Computational notebook: mutations in a minibinder against ribonuclease VapC

The target was ribonuclease VapC from Actinomycetes, and the binder was a 63-residue minibinder.

Target sequence: MIALDASVLIAVLRSADPHHDAALGVFERDDEFVAHTLTLAEVLTGAVRTGQDQELVDLFTRLGIQELGRLENEALRLARLRAETPLKLPDCCVLLAAESQLAALATFDARLAATAAGRGVSVIGG

Starting binder sequence: DRDELRALLLALDAFFAREEERRERSGVDPSSSRRVRARRRRAYIAVLLSLEEIVVTESRRRR

Structure prediction before any mutation:
Amino acid sequence: MIALDASVLIAVLRSADPHHDAALGVFERDDEFVAHTLTLAEVLTGAVRTGQDQELVDLFTRLGIQELGRLENEALRLARLRAETPLKLPDCCVLLAAESQLAALATFDARLAATAAGRGVSVIGG
Amino acid sequence: DRDELRALLLALDAFFAREEERRERSGVDPSSSRRVRARRRRAYIAVLLSLEEIVVTESRRRR
């Protein structure tokens, strides 16, 4: 299972992104994908503004990206990550998704990659 | 075009549904099933990229 950061989703959806080919490689792995609700919301915002949101949601489903539902004690768990790491809350959500699901974490963000690795999470892209 | 994207995705859905029915009847090797899933993901991404019409919000790398 692979927990997805917004940077991977954005890169795969933009052919000119410097990480586009690496992002394609993430989705060509034979694995399942999960993303936190906030992560999906960040990526969907532009599509909502242009009326393309349903098409993008349908694509996420076809890629096998599952939305991670609310976790037990989620607010406290996020607060602990935010207090104990250099990460802001959006990145804490990605890290929580990876840790709670015992998943690898896919990201192109160096700070998130280094923080996840330091906590024993396998990192893709970082 | 939004309608063209939807039509292409639905056509791929139908194609892959028929492929999966054939595979279930023949009892296909599990390793082949994993390779099929990866190939199907590539096809869906390729359809999106052929249209290049979906707007995504650029995020700052530091958040």

Every structure and every verdict on binding below was computed by structure prediction; none was measured at the bench.

The first mutant carried p.Arg2Asn and p.Arg42His, and the pair seemed to diminish affinity, by prediction, relative to the starting binder, which therefore stayed the working design. Arg2, in the binder's first helix, had paired its positive charge with target Glu55 and hydrogen-bonded through its side chain to the backbone of target Gly51. Arg42, in the second helix, had formed a salt bridge with target Glu28. The mutant's placement on the target was too uncertain for its new contacts to be read. A likely reason for the loss is that asparagine is neutral and histidine only weakly basic, so both acidic partners were left less well matched. The two mutations were not separated.

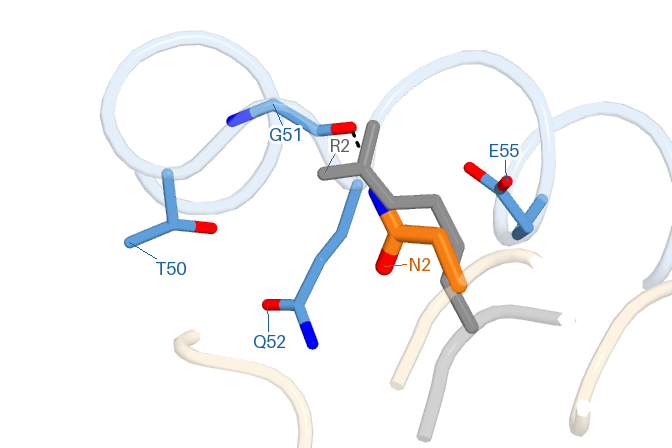
Close-up of p.Arg2Asn, with the old side chain in gray, the new one in orange and target residues Thr50, Gly51, Gln52 and Glu55 in blue. Dashes in these pictures mark polar contacts in a single prediction; the description keeps to bonds found in a majority of the models.

LOG variant=p.Asp13Leu+p.Ile45Leu, predicted outcome: binder likely looser than the working design, which was kept. Asp13 of the binder's first helix had formed a salt bridge with target Arg62. Ile45, in the second helix, had sat among target Val12, Leu24, Phe27 and Leu63, a greasy group. No dependable placement came out for this mutant, so its contacts stayed unknown. Leucine at 13 cannot pair with an arginine, which may have contributed. Leucine at 45 kept the oily character and changed only the shape, so its share of the loss was unclear.

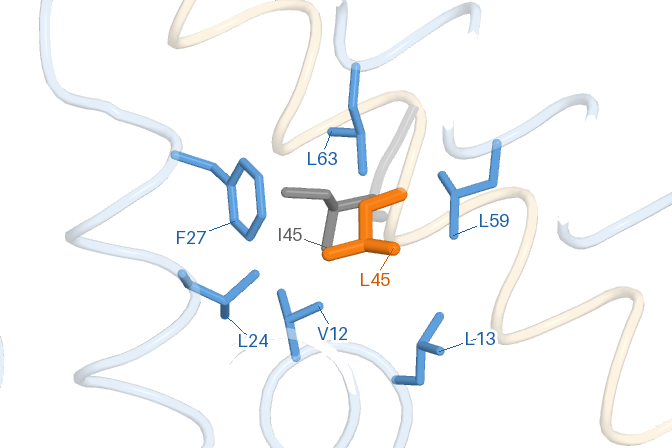
Close-up of p.Ile45Leu, with target residues Val12, Leu13, Leu24, Phe27, Leu59 and Leu63 drawn.

The variant with p.Arg41Tyr and p.Arg61Thr lost affinity in the prediction, and the working design was unchanged. Arg41, in the binder's second helix, had done two jobs: it packed against target Phe27, Phe33 and Leu63, and its side chain hydrogen-bonded to the backbone of target Arg29, Asp31 and Leu63. Arg61, near the end of the same helix, had only grazed target Asp109. The mutant's pose could not be trusted, so no replacement contacts were recorded. The inference was that tyrosine, with a single hydroxyl, could not replace all of arginine's polar bonds, though the change at 61 came along with it.

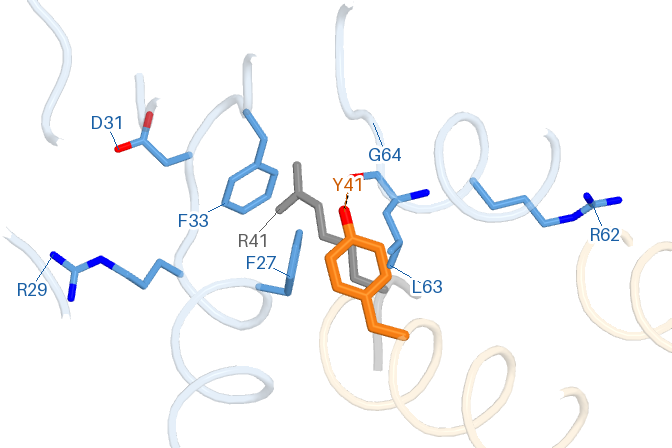
Close-up of p.Arg41Tyr, with target residues Phe27, Arg29, Asp31, Phe33, Arg62, Leu63 and Gly64 drawn.

If p.Leu9Ile and p.Arg34Lys were made, binding would probably be untouched; the mutant was predicted to be level with the working design and was not carried forward. Leu9, in the binder's first helix, had packed on target Arg62, and isoleucine did the same. Arg34, at the start of the second helix, had packed on and paired with target Asp30, and lysine kept both contacts. A hydrogen bond from the backbone of binder Glu53 to target Gln52 disappeared, without visible cost. Both swaps kept the character of the side chain, oily for oily and positive for positive, which probably explains the tie.

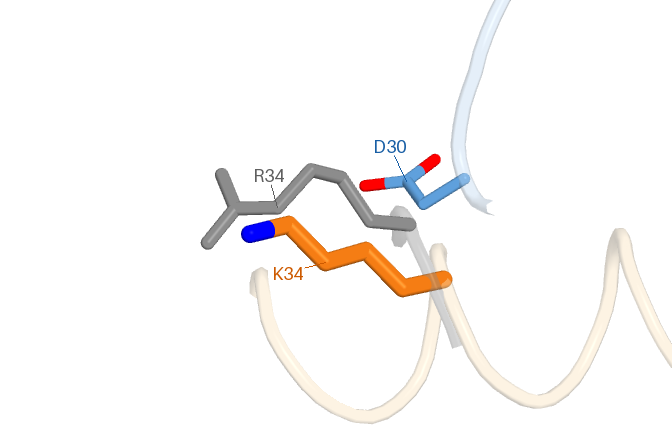
Close-up of p.Arg34Lys, with target residue Asp30 drawn.

The next mutant combined p.Leu8Glu, p.Glu20Leu and p.Arg37Leu, and together they seemed to leave the predicted affinity intact. The working design stayed as it was. Leu8 and Glu20, both in the binder's first helix, had no steady contact with the target before or after. Arg37, in the second helix, had formed a salt bridge with target Asp30, and leucine gave that up without gaining a partner. Since Arg34 also paired with Asp30, the charge at 37 may have been partly redundant, although three mutations made at once could also have offset one another.

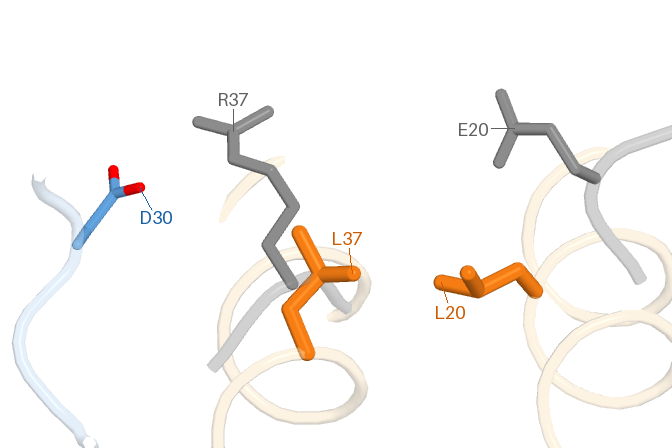
Close-up of p.Arg37Leu and p.Glu20Leu, with target residue Asp30 drawn.

LOG variant=p.Leu5Tyr+p.Leu48Phe+p.Glu52Leu, predicted outcome: binder likely tighter than the working design, and it became the new one. Leu5, in the binder's first helix, had packed on target Glu55; tyrosine still did, and its side chain also hydrogen-bonded to the backbone of that residue. Leu48, in the second helix, had touched only target Leu59, whereas phenylalanine reached Leu13, Glu55, Leu56 and Leu59. Glu52 had been idle, and leucine there packed on Glu55. The larger aromatic side chains probably covered more of this mostly oily patch, and removing Glu52 took a negative charge away from the neighborhood of Glu55. The gain belonged to the trio, not to any one member.

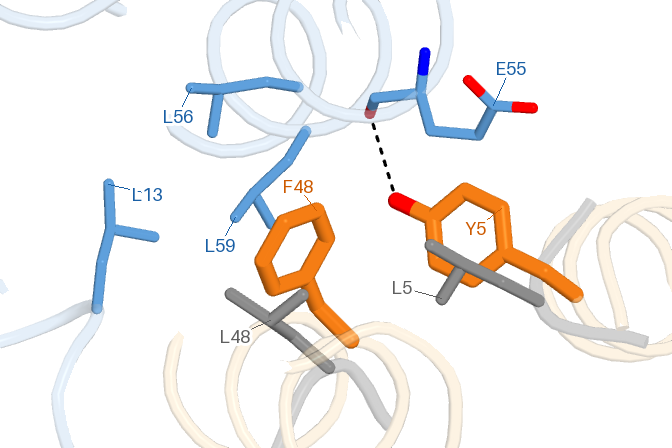
Close-up of p.Leu48Phe and p.Leu5Tyr, with target residues Leu13, Glu55, Leu56 and Leu59 drawn.

The variant with p.Arg34Gln and p.Tyr44Phe lost affinity in the prediction, so the trio just adopted was kept without it. Glutamine at 34 still packed on target Asp30 but no longer formed a salt bridge with it. Tyr44, in the middle of the binder's second helix, had packed on target Arg62, and phenylalanine did too, minus the hydroxyl. Further off, Tyr5 lost its bond to the Glu55 backbone, Arg41 lost one to the Asp31 backbone, and binder Glu58 lost its salt bridge with target Arg14. The missing charge at 34 is a plausible cause, given that lysine had been tolerated there, but the change at 44 could not be excluded.

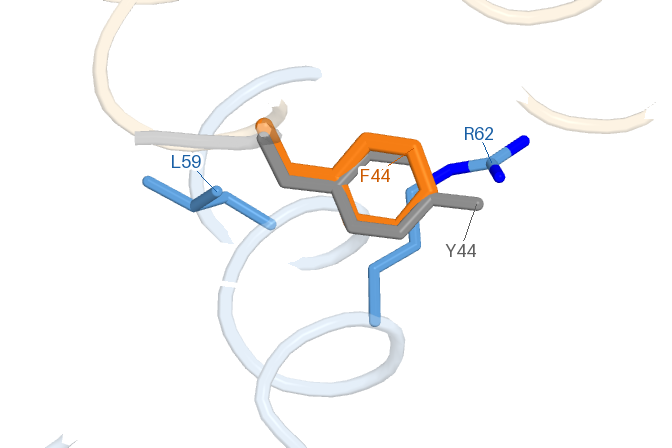
Close-up of p.Tyr44Phe, with target residues Leu59 and Arg62 drawn.

If p.Tyr5Asn, p.Leu49Gln and p.Arg60Leu were made, binding would probably be badly compromised; the predicted drop was large, and the working design stood. Tyr5 had packed on target Glu55 and bonded to its backbone. Leu49, in the second helix, had packed on target Leu13, while Arg60 had no steady contact. The mutant could not be placed with confidence, so its own contacts were unavailable. Glutamine is polar and a poor match for an oily leucine, and asparagine is much smaller than tyrosine. Either could have done the damage.

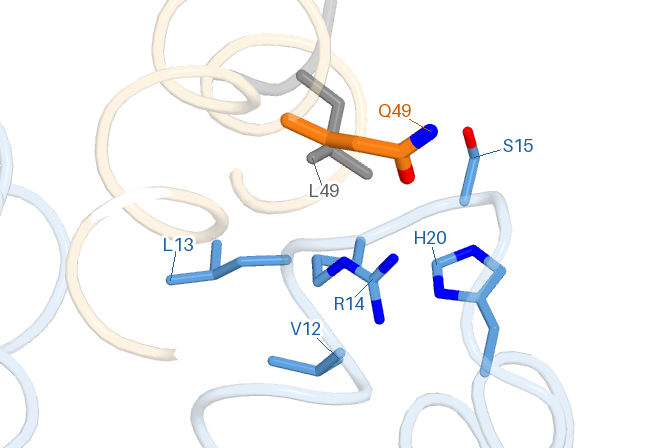
Close-up of p.Leu49Gln, with target residues Val12, Leu13, Arg14, Ser15 and His20 drawn.

A mutant with p.Asp13Gln, p.Arg41Leu and p.Phe48Met seemed to diminish affinity severely, by prediction, and was set aside. Asp13 had been paired with target Arg62; glutamine carries no charge. Arg41 had supplied both packing and side-chain bonds to the target backbone around Arg29, Asp31 and Leu63; leucine can pack but cannot hydrogen-bond. Phe48 had covered Leu13, Glu55, Leu56 and Leu59, and methionine is not aromatic. The predicted pose was again unreliable. With three contact positions altered together, the likeliest reading was a combined loss of charge, polar bonds and aromatic cover.

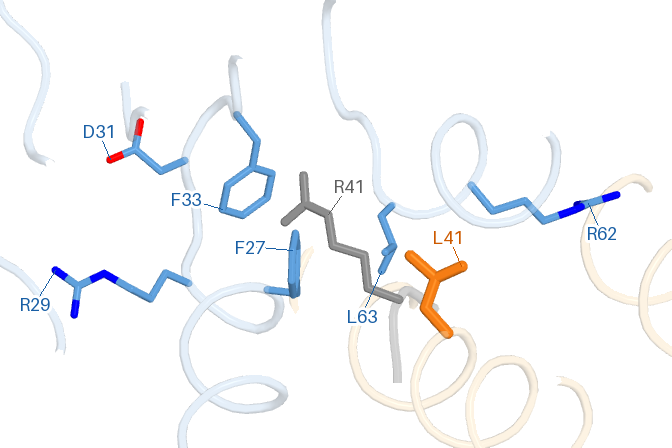
Close-up of p.Arg41Leu, with target residues Phe27, Arg29, Asp31, Phe33, Arg62 and Leu63 drawn.

LOG variant=p.Leu9Val+p.Leu51Tyr, predicted outcome: binder likely tighter than the working design, which it replaced. Valine at 9, in the first helix, packed on target Arg62 just as leucine had. Position 51, in the second helix, had no steady target contact with either residue. Tyr5 even lost its side-chain bond to the Glu55 backbone, though its packing remained. Nothing in these contacts accounted for the improvement, and the two mutations were not tested apart.

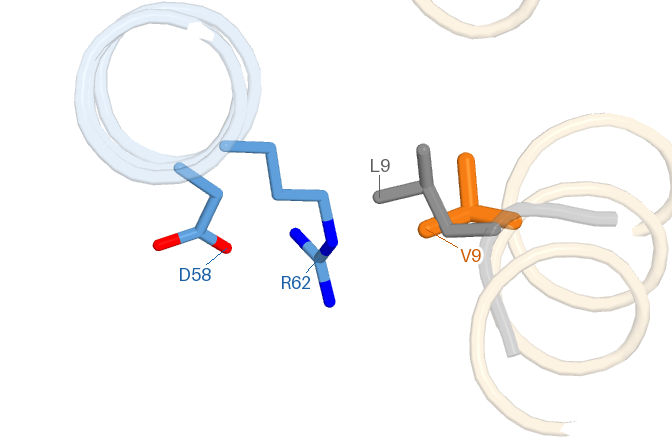
Close-up of p.Leu9Val, with target residues Asp58 and Arg62 drawn.

The variant with p.Asp1Ala and p.Arg37Leu gained affinity by a wide margin in the prediction and became the working design. Asp1, in the loop before the first helix, had touched nothing, and neither did alanine. Arg37 gave up its salt bridge with target Asp30, and leucine made only marginal contact there. The binder also settled differently: Tyr51 now packed on target Gln52 and Glu55, and Val55 on Gln52, while Ile54 lost Leu56 and Val56 lost Ile10 and Arg14. The new packing around Gln52 and Glu55 may have outweighed those losses. Arg37Leu had made no difference in its earlier setting, so the benefit could not be pinned on it.

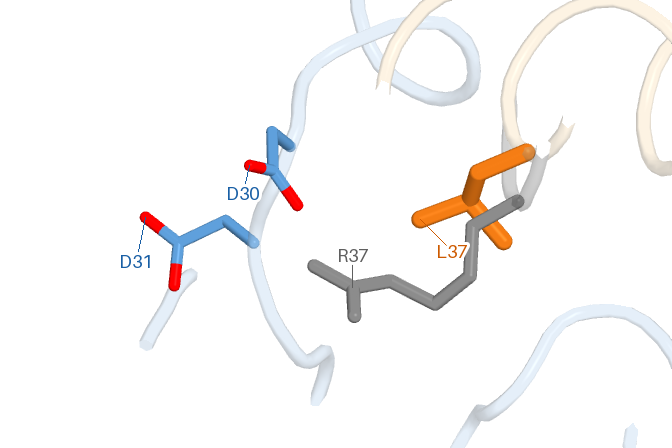
Close-up of p.Arg37Leu, with target residues Asp30 and Asp31 drawn.

If p.Phe16Tyr and p.Tyr44Trp were made, binding would probably be compromised, and heavily; the mutant was not adopted. Position 16, in the first helix, had no steady contact with either residue. Tryptophan at 44 still packed on target Arg62, as tyrosine had. Leu52 gained packing on Gln52, and Arg42 lost its packing on Glu28. Tryptophan is bulkier than tyrosine and may have fitted poorly, but the surviving contact did not show why the predicted fall was so large.

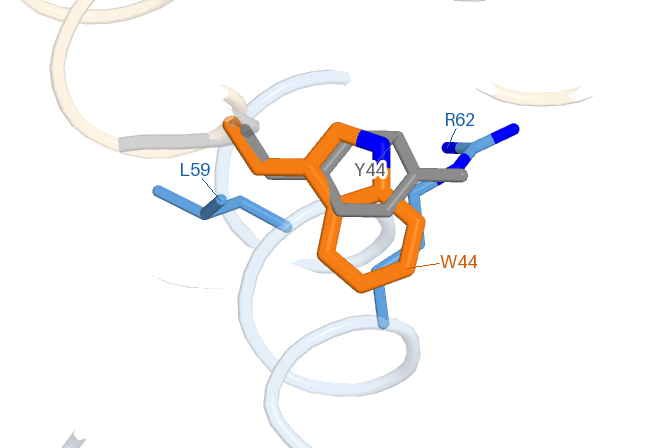
Close-up of p.Tyr44Trp, with target residues Leu59 and Arg62 drawn.

Together, p.Arg42His and p.Phe48Glu seemed to diminish affinity greatly, again by prediction, and the working design was retained. Arg42 had held a salt bridge with target Glu28. Phe48 had lain over Leu13, Glu55, Leu56 and Leu59. No trustworthy pose emerged for the mutant. Glutamate would bring a negative charge to an oily patch that already contains the acidic Glu55, a probable source of trouble, while histidine at 42 again weakened the match to Glu28.

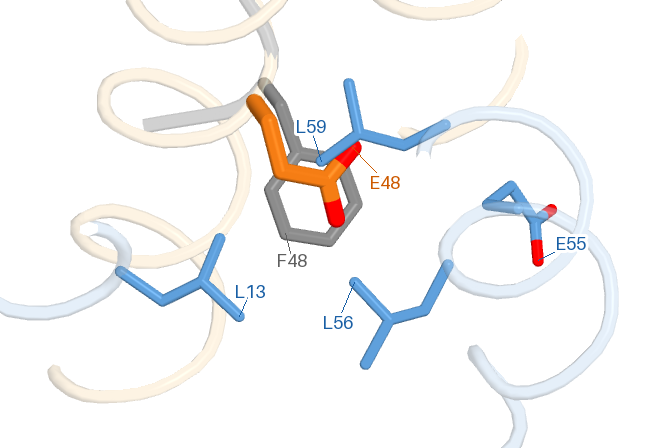
Close-up of p.Phe48Glu, with target residues Leu13, Glu55, Leu56 and Leu59 drawn.

LOG variant=p.Glu24Arg+p.Val36Leu, predicted outcome: binder likely tighter than the working design, and it was carried forward. Neither Glu24, in the first helix, nor Val36, in the second, had a steady contact with the target, and their replacements had none either. Arg41 lost its packing on Phe27, and Arg42 its packing on Glu28. The contacts therefore left the gain unexplained; an effect on the binder's own fold was possible but not shown.

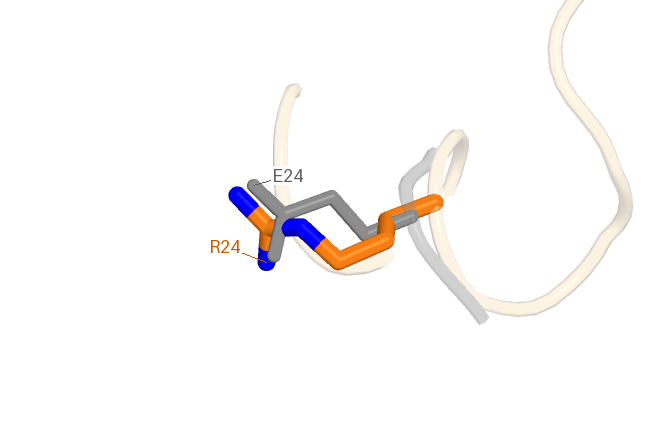
Close-up of p.Glu24Arg, with no target residue close enough to be drawn.

The variant with p.Leu37Trp, p.Arg41Tyr and p.Leu49Ile lost a great deal of affinity in the prediction, leaving the working design in place. Tryptophan at 37 dropped the faint contact with Asp30. Tyrosine at 41 packed on Phe27 and Leu63 but made none of arginine's side-chain bonds to the backbone of Phe27, Arg29, Asp31 and Leu63. Isoleucine at 49 still packed on Leu13, and Arg42 gained packing on Leu24. The lost polar bonds at 41 were the most visible deficit, though the other two mutations were present as well.

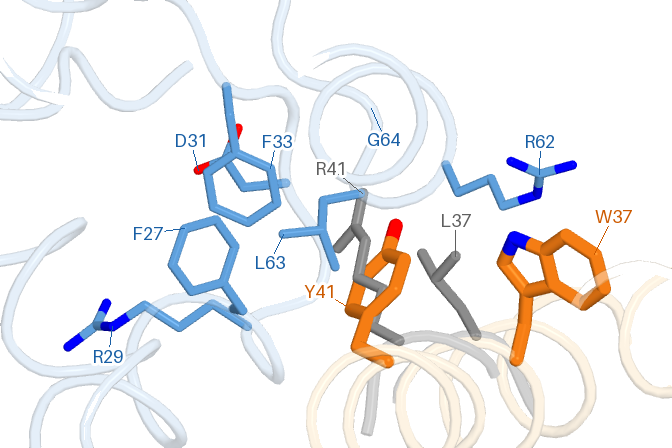
Close-up of p.Arg41Tyr and p.Leu37Trp, with target residues Phe27, Arg29, Asp31, Phe33, Arg62, Leu63 and Gly64 drawn.

If p.Glu21Arg and p.Ala43Pro were made, predicted binding would probably be compromised, so neither was kept. Both positions, 21 in the first helix and 43 in the second, lacked steady target contacts before and after. Arg35 gained packing on Asp30 and Arg41 on Phe27, while Ala38 lost Glu28. Proline commonly disrupts helices, and at 43 it may have disturbed the helix that carries most of the interface.

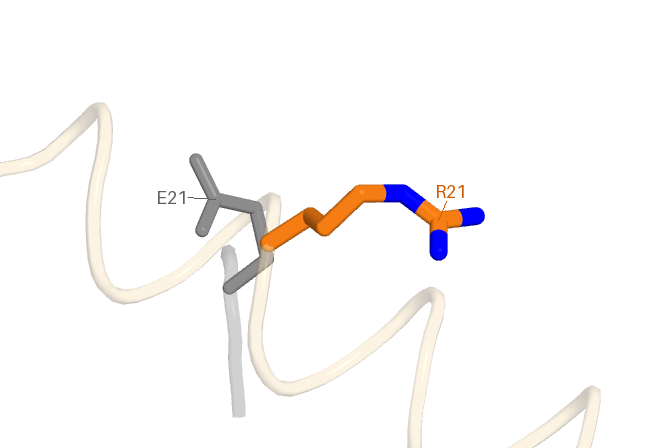
Close-up of p.Glu21Arg, with no target residue close enough to be drawn.

The mutant with p.Asp3Arg, p.Tyr44Trp and p.Arg63Gln seemed to diminish affinity strongly in the prediction, and the working design did not change. Positions 3 and 63, near the two ends of the chain, had no steady contact in either form. Tryptophan at 44 once more kept the packing on target Arg62. Its extra bulk was again a possible culprit, but the contacts themselves did not explain the fall.

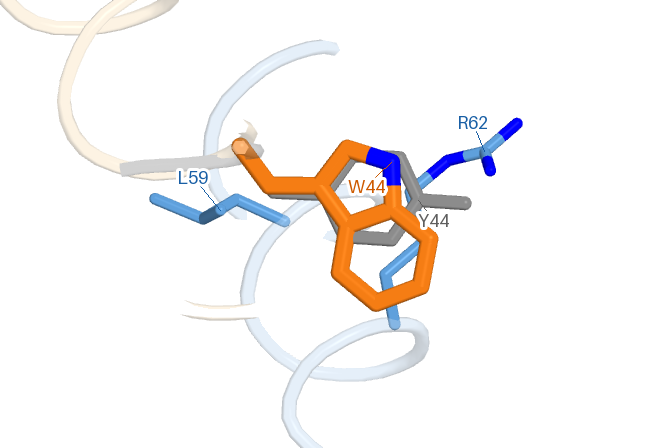
Close-up of p.Tyr44Trp, with target residues Leu59 and Arg62 drawn.

LOG variant=p.Ala7Arg+p.Glu53Ala, predicted outcome: binder likely on par with the working design, which was kept. Ala7, in the first helix, and Glu53, in the second, had no steady target contact, and the new residues made none. Changes away from the contact surface would be expected to matter little, which fits the tie.

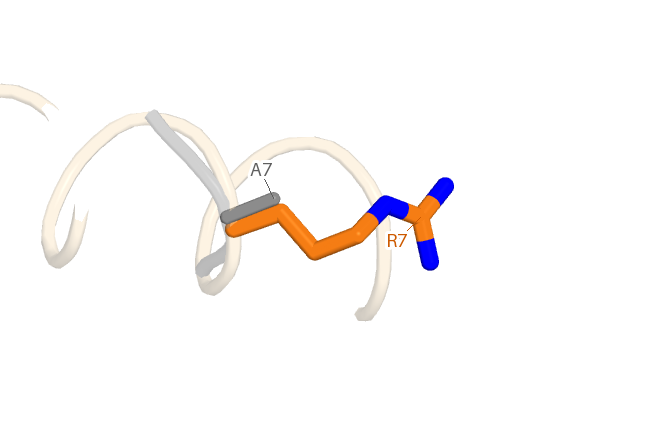
Close-up of p.Ala7Arg, with no target residue close enough to be drawn.

The best design overall was the one that took up p.Glu24Arg and p.Val36Leu on top of the earlier accepted mutations. It was predicted to bind far better than the starting binder.

Final binder sequence: ARDEYRALVLALDAFFAREEERRRRSGVDPSSSRRLLARRRRAYIAVFLSYLEIVVTESRRRR

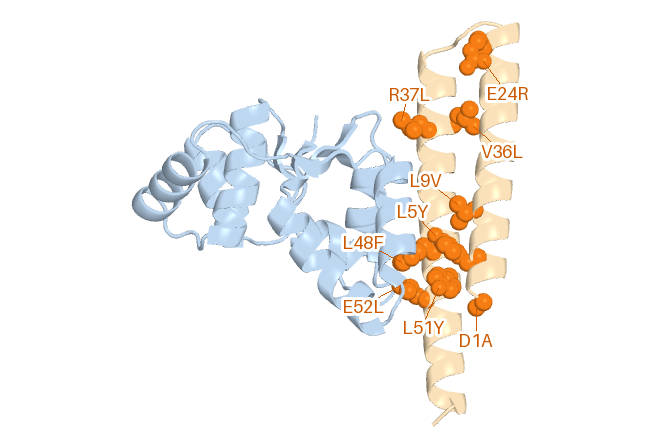
The whole final complex, with the target in pale blue, the binder in pale orange and the side chains that differ from the start as orange spheres.

Taken together, the predictions favored a binder whose second helix covers the target's oily patch while charged residues around it meet their opposites. At 48 they favored a broad aromatic: phenylalanine arrived in a winning trio, and the mutants with methionine or glutamate there fell sharply. Oily residues suited 45 and 49, facing Val12, Leu13, Leu24, Phe27 and Leu63; a polar residue at 49 was best avoided. Arginine looked hard to replace at 41, where it combines packing with bonds to the target backbone; neither tyrosine nor leucine appeared in a successful mutant.

For charge, the predictions favored a positive residue at 2 for Glu55, at 34 for Asp30 and at 42 for Glu28, and a negative one at 13 for Arg62. Lysine served at 34, while the charge at 37 proved dispensable. Tyrosine was the safest choice at 44, and tryptophan there was best avoided. Small or medium oily residues were accepted at 9, and tyrosines at 5 and 51 with leucine at 52 accompanied gains near Gln52 and Glu55. Most of these mutations were tested in company, so the lessons for single positions remain provisional, and the gains at 24 and 36 still lack an explanation from the contacts.